The surface covered by this nanobody was a patch of helices and adjoining loops on a phosphopantetheine-binding protein from Micromonosporaceae, where alanines, leucines and a tyrosine lay among acidic side chains. All structures and binding outcomes described here came from computation, and none from experiment.

Target sequence: MSHWIESLFTGLLPEATIAAAVADYPAYRDVDLAELGLESLATMQIAIRMTELFNYEIDYEAFTIGALQTLGGIERQLGLALTEV

Starting nanobody: QVQLQESGGGLVQAGGSLRLSCKASGIILSNYIVTWYRQAPGKERELVALIYRSGLVYTVDSVKGRFTISRDNVQNTVYLEMNNLKPEDTAVYYCNAERSSYGPDYWGQGTQVTVSS

Residues are numbered sequentially along each chain, without an antibody numbering scheme. The nanobody's CDR2 loop lay across the target's Ala16, Thr17, Ala20, Tyr28 and Glu35, while CDR3 reached the loops carrying Leu12, Pro14 and Glu39. Each mutant was made from, and compared with, the reference: the best design so far, initially the starting nanobody.

G103R, in CDR3, was predicted to be neutral. The binder's Gly103 had made no lasting contact, whereas arginine formed a salt bridge with the target's Glu39. The cost of desolvating the charges and restraining a long side chain may have cancelled the attraction. The reference was unchanged.

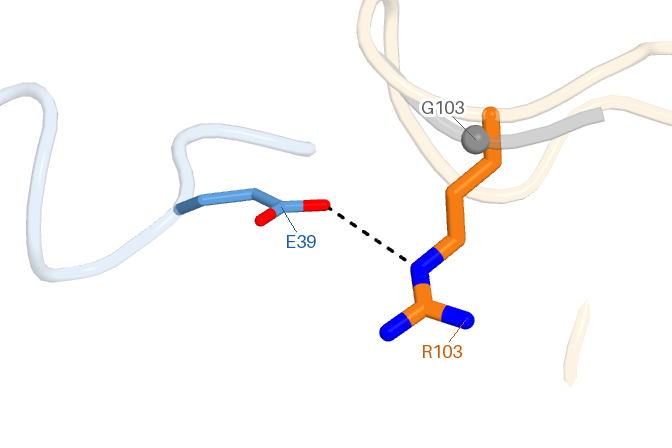
G103R beside the target's Glu39, with the old side chain in gray, the new one in orange and target residues in blue. Each close-up shows one of several predicted models, with close polar atoms joined by dashes; some don't hold up in repeat predictions, and the text doesn't count them.

Y58E, in CDR2, was predicted to bind far more weakly and was dropped. The binder's Tyr58 had rested against the target's Ala20, Ala23, Asp24 and Tyr28, and the mutant could not be placed reliably. Glutamate probably suited this site poorly because it removed a broad ring and brought negative charge near Asp24.

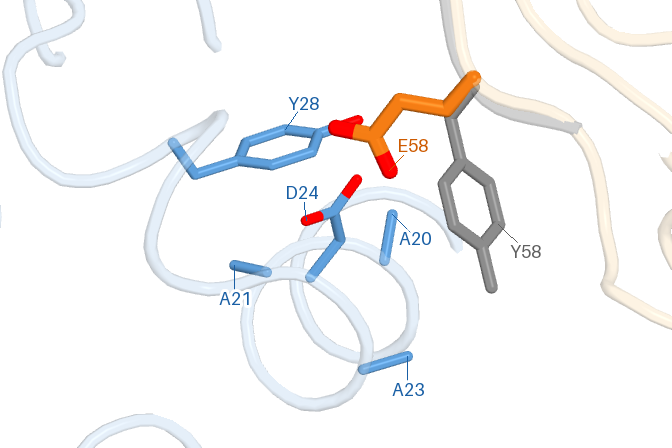
Y58E, laid onto the earlier pose, with the target's Ala20, Ala23, Asp24 and Tyr28.

The combination of I33L, Y58M and Y102L was predicted to be deleterious and was not kept. In the binder, Ile33 of CDR1 had only grazed the target, but Tyr58 had covered the alanine patch and Tyr102 of CDR3 had leaned on the target's Leu12 and Glu39. No dependable binding mode emerged. Losing the rings was a plausible cause, though no single substitution could be blamed.

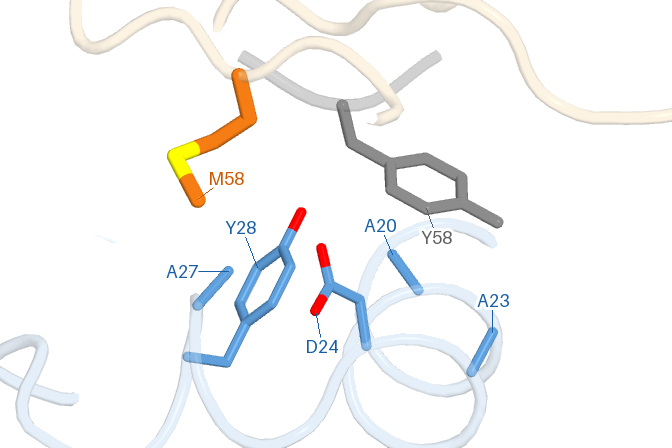
Y58M with the target's Ala20, Ala23, Asp24, Ala27 and Tyr28.

Much weaker binding was predicted for Y52F, L56V and R99G together, so the reference stood. The binder's Tyr52, in CDR2, had hydrogen-bonded to the target's Thr17 and Tyr28 while nestling against them and Leu36. Its neighbor Leu56 had touched the target's Val31, and Arg99 in CDR3 had skimmed Gly37. The mutant's position was uncertain. Phenylalanine lacks the hydroxyl for those hydrogen bonds, but the shorter valine or flexible glycine could also have mattered.

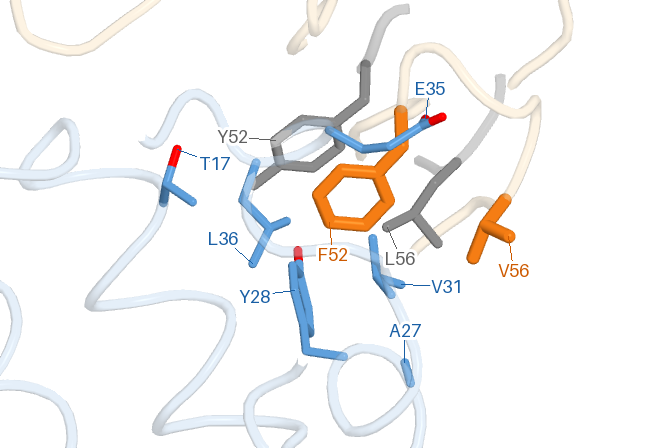
Y52F and L56V with the target's Thr17, Tyr28, Val31 and Leu36.

A mutant carrying Y58F and S100G was predicted to bind more tightly and became the reference. The binder's Phe58 kept the tyrosine's contacts with Ala20, Ala23, Asp24 and Tyr28, suggesting that the ring sufficed on this largely nonpolar patch. In CDR3, Gly100 gave up the serine's hydrogen bond to the target's Glu39 and only brushed Pro14 and Gly37. These contacts did not explain the gain, and neither substitution was tested alone.

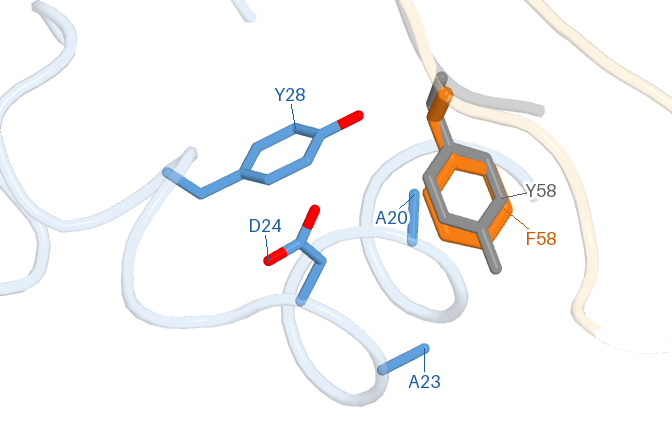
Y58F with the target's Ala20, Ala23, Asp24 and Tyr28.

T35D, L50Y and S54A were jointly predicted to be strongly deleterious and were discarded. The binder's Thr35 (CDR1) had lightly touched the target's Ala16, Leu50 (CDR2) had sat against it, and Ser54 (CDR2) had hydrogen-bonded to Glu35. With no trustworthy model of the complex, the cause stayed open: charge or bulk beside Ala16, or the missing serine hydroxyl.

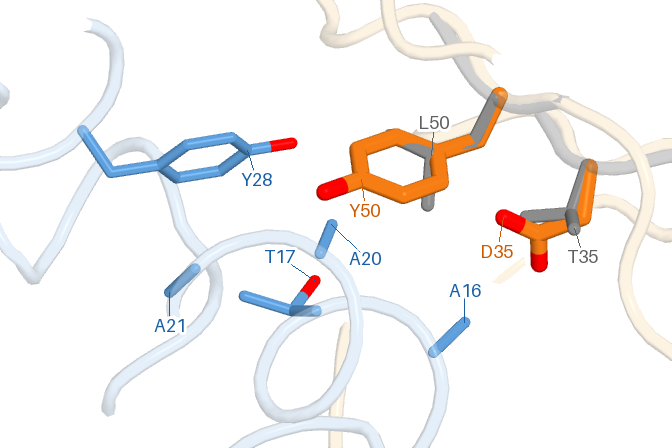
L50Y and T35D, laid onto the earlier pose, with the target's Ala16, Thr17, Ala20 and Tyr28.

G100K was predicted to bind more weakly and was set aside. Where glycine had hardly met the target, lysine lay against Glu39 and formed a salt bridge with it, and the binder's Ser101 gained contact with the target's Pro14. The added contacts did not account for the loss; perhaps a long side chain fitted this part of CDR3 awkwardly.

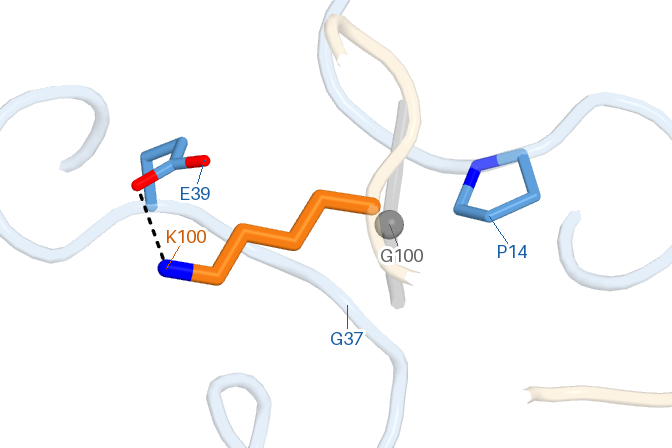
G100K with the target's Pro14, Gly37 and Glu39.

Pairing T35W with L56M was predicted to weaken binding greatly, and neither was retained. In the reference, the binder's Thr35 just reached the target's Ala16 and Leu56 rested on Tyr28. The mutant had no well-defined placement. Tryptophan may have crowded Ala16, although methionine's share was unknown.

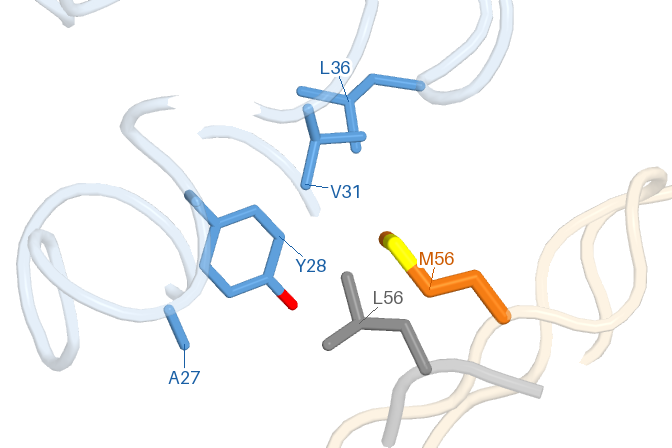
L56M with the target's Ala27, Tyr28, Val31 and Leu36.

F58V alone was predicted to bind far more weakly, leaving Phe58 in place. That ring had spanned the target's Ala20, Ala23, Asp24 and Tyr28, and with valine the complex could not be modelled with confidence. Hydrophobicity was apparently not enough, since a short, branched side chain cannot cover the same area.

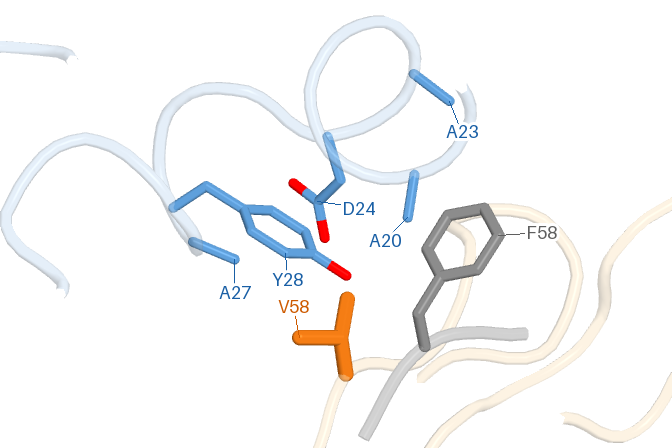
F58V with the target's Ala20, Ala23, Asp24, Ala27 and Tyr28.

R99N was predicted to be deleterious and was not carried forward. The binder's Arg99 had made only glancing contact with the target's Gly37, and asparagine made no steady contact. The binder's Ser101 also lost touch with the target's Leu13, hinting that arginine had helped to position CDR3.

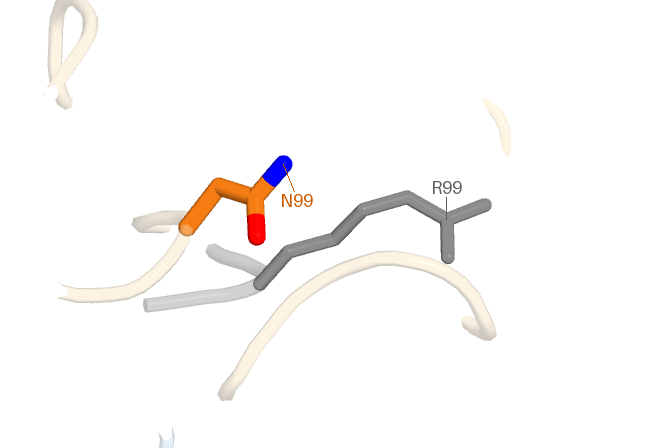
R99N, with no target residue close enough to be drawn.

For T35Y with Y52A, the prediction was much weaker binding, and the reference remained. No reliable arrangement of the chains was found. Alanine removed both the ring and the hydroxyl with which the binder's Tyr52 had engaged Thr17, Tyr28 and Leu36, while tyrosine at position 35 added bulk near the target's Ala16. Either could have been responsible.

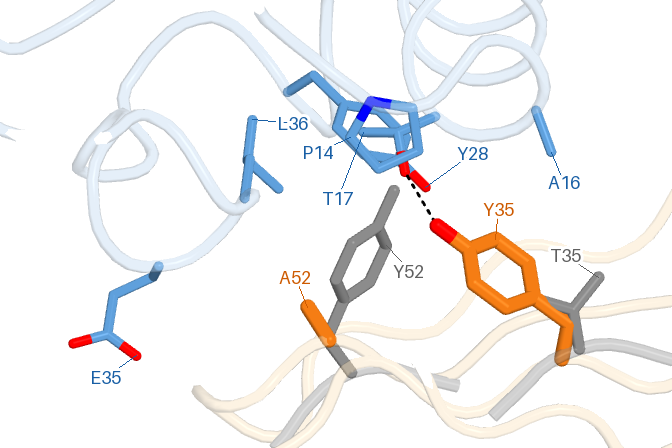
Y52A and T35Y with the target's Ala16, Thr17, Tyr28 and Leu36.

Y102F was predicted to leave binding about the same and was not adopted here. Phenylalanine lay against the target's Glu39 just as tyrosine had, so the hydroxyl appeared to contribute little.

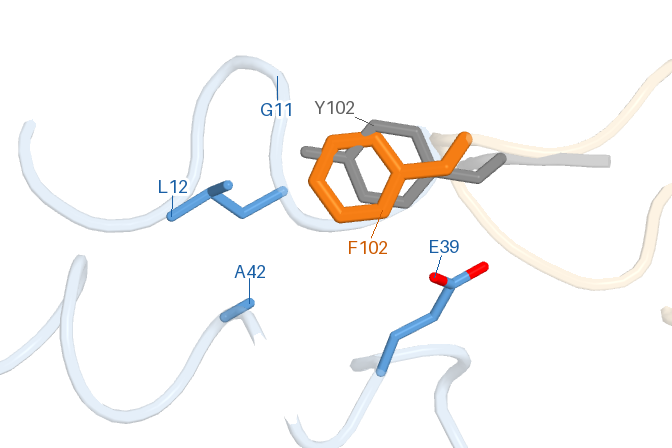
Y102F with the target's Gly11, Leu12, Glu39 and Ala42.

Y52F, F58L and Y102F together were predicted to bind far more weakly and were rejected. The binding mode became uncertain. Because Y102F had been neutral alone, suspicion fell on CDR2, where position 52 lost the hydroxyl suited to the target's Thr17 and Tyr28, and position 58 lost its ring over Ala20 and Ala23.

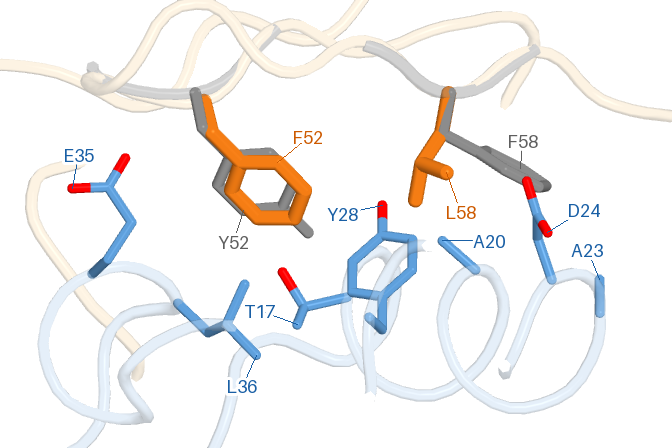
Y52F and F58L, laid onto the earlier pose, with the target's Thr17, Ala20, Ala23 and Tyr28.

S54R was predicted to be beneficial, and this mutant became the reference. Arginine kept the backbone hydrogen bond to the target's Glu35 and traded the serine's other hydrogen bond for side-chain packing against that residue. Greater contact area and positive charge beside an acid probably both helped.

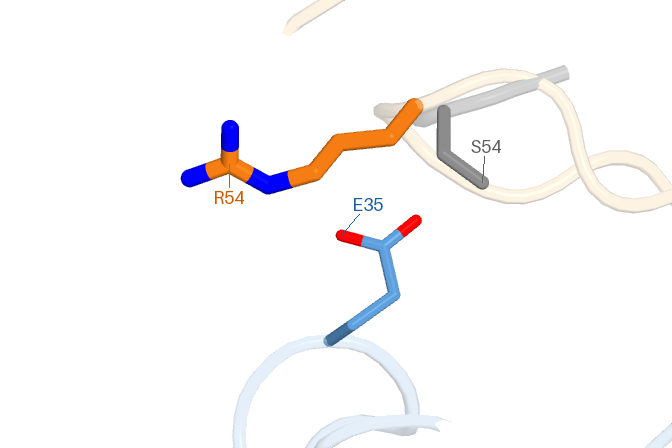
S54R with the target's Glu35.

Tighter binding was predicted for G100S, S101A and Y102F in combination, which became the new reference. The binder's restored Ser100 again hydrogen-bonded to the target's Glu39. Ala101 lost the serine's hydrogen bond to the Gly11 backbone but stayed against Leu12 and Leu13, suitable neighbors for a methyl group. Phe102 touched Leu12 as well as Glu39. Y102F had been neutral in an earlier reference, but the credit here could not be divided.

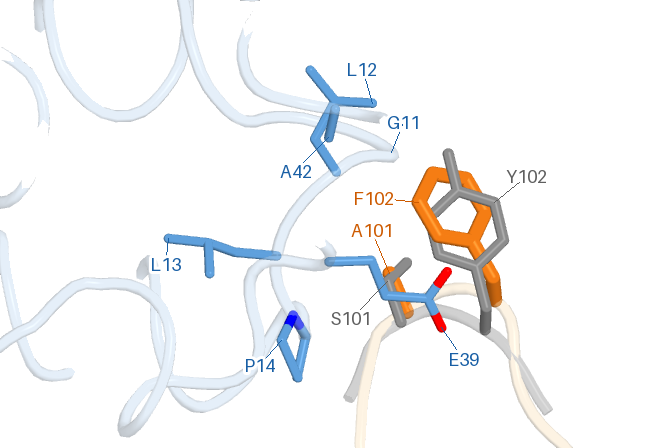
S101A and Y102F with the target's Gly11, Leu12, Leu13 and Glu39.

The CDR2 substitutions Y52M, R53N and F58L were predicted to be severely deleterious and were not kept. The binder's Arg53 had formed a salt bridge with the target's Glu35 and a hydrogen bond to the Ala34 backbone. This mutant removed that charge along with the rings flanking the target's Tyr28, and it could not be positioned convincingly. The individual costs remained unknown.

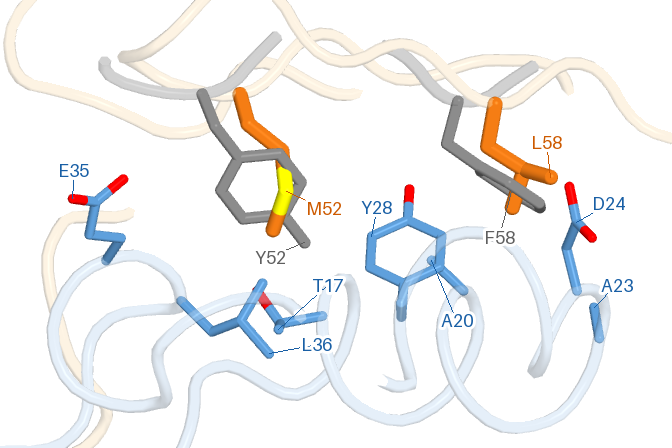
Y52M and F58L with the target's Thr17, Ala20, Ala23, Tyr28 and Leu36.

The best design overall differed from the start by S54R, Y58F, S101A and Y102F, with position 100 back at serine. It was predicted to bind far more tightly than the starting nanobody, and in its confidently modelled interface both Arg53 and Arg54 formed salt bridges with the target's Glu35.

Final nanobody: QVQLQESGGGLVQAGGSLRLSCKASGIILSNYIVTWYRQAPGKERELVALIYRRGLVFTVDSVKGRFTISRDNVQNTVYLEMNNLKPEDTAVYYCNAERSAFGPDYWGQGTQVTVSS

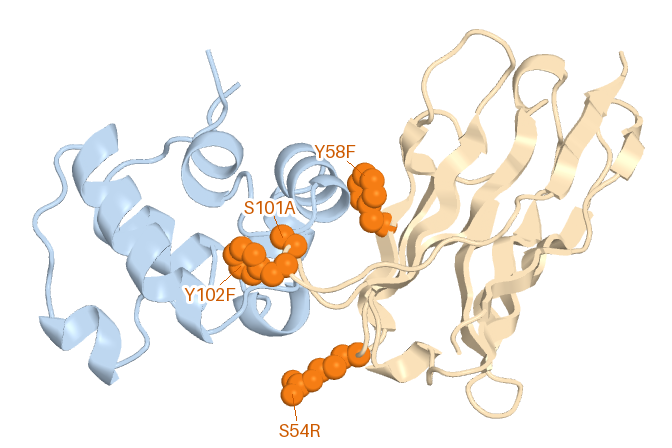
The final complex, with the target in pale blue, the binder in pale orange and side chains that differ from the start as orange spheres.

The predictions favored an interface built around CDR2. Binder position 58 called for an aromatic ring over the target's Ala20, Ala23 and Tyr28, with phenylalanine in the best design. Tyrosine at 52 supplied both packing and hydrogen bonds to Thr17 and Tyr28, although it was only ever replaced alongside other substitutions. Arginines at 53 and 54 suited the target's Glu35, and leucines at 47 and 50 covered Ala16. In CDR3, the favored arrangement kept Arg99, with small residues at 100 and 101 and a ring at 102 against the target's Leu12, Leu13 and Glu39. The predictions argued against a short or acidic side chain at 58 and, less directly, against bulk or charge at 35. They gave no reward for reaching the target's Glu39 with a new salt bridge from position 100 or 103.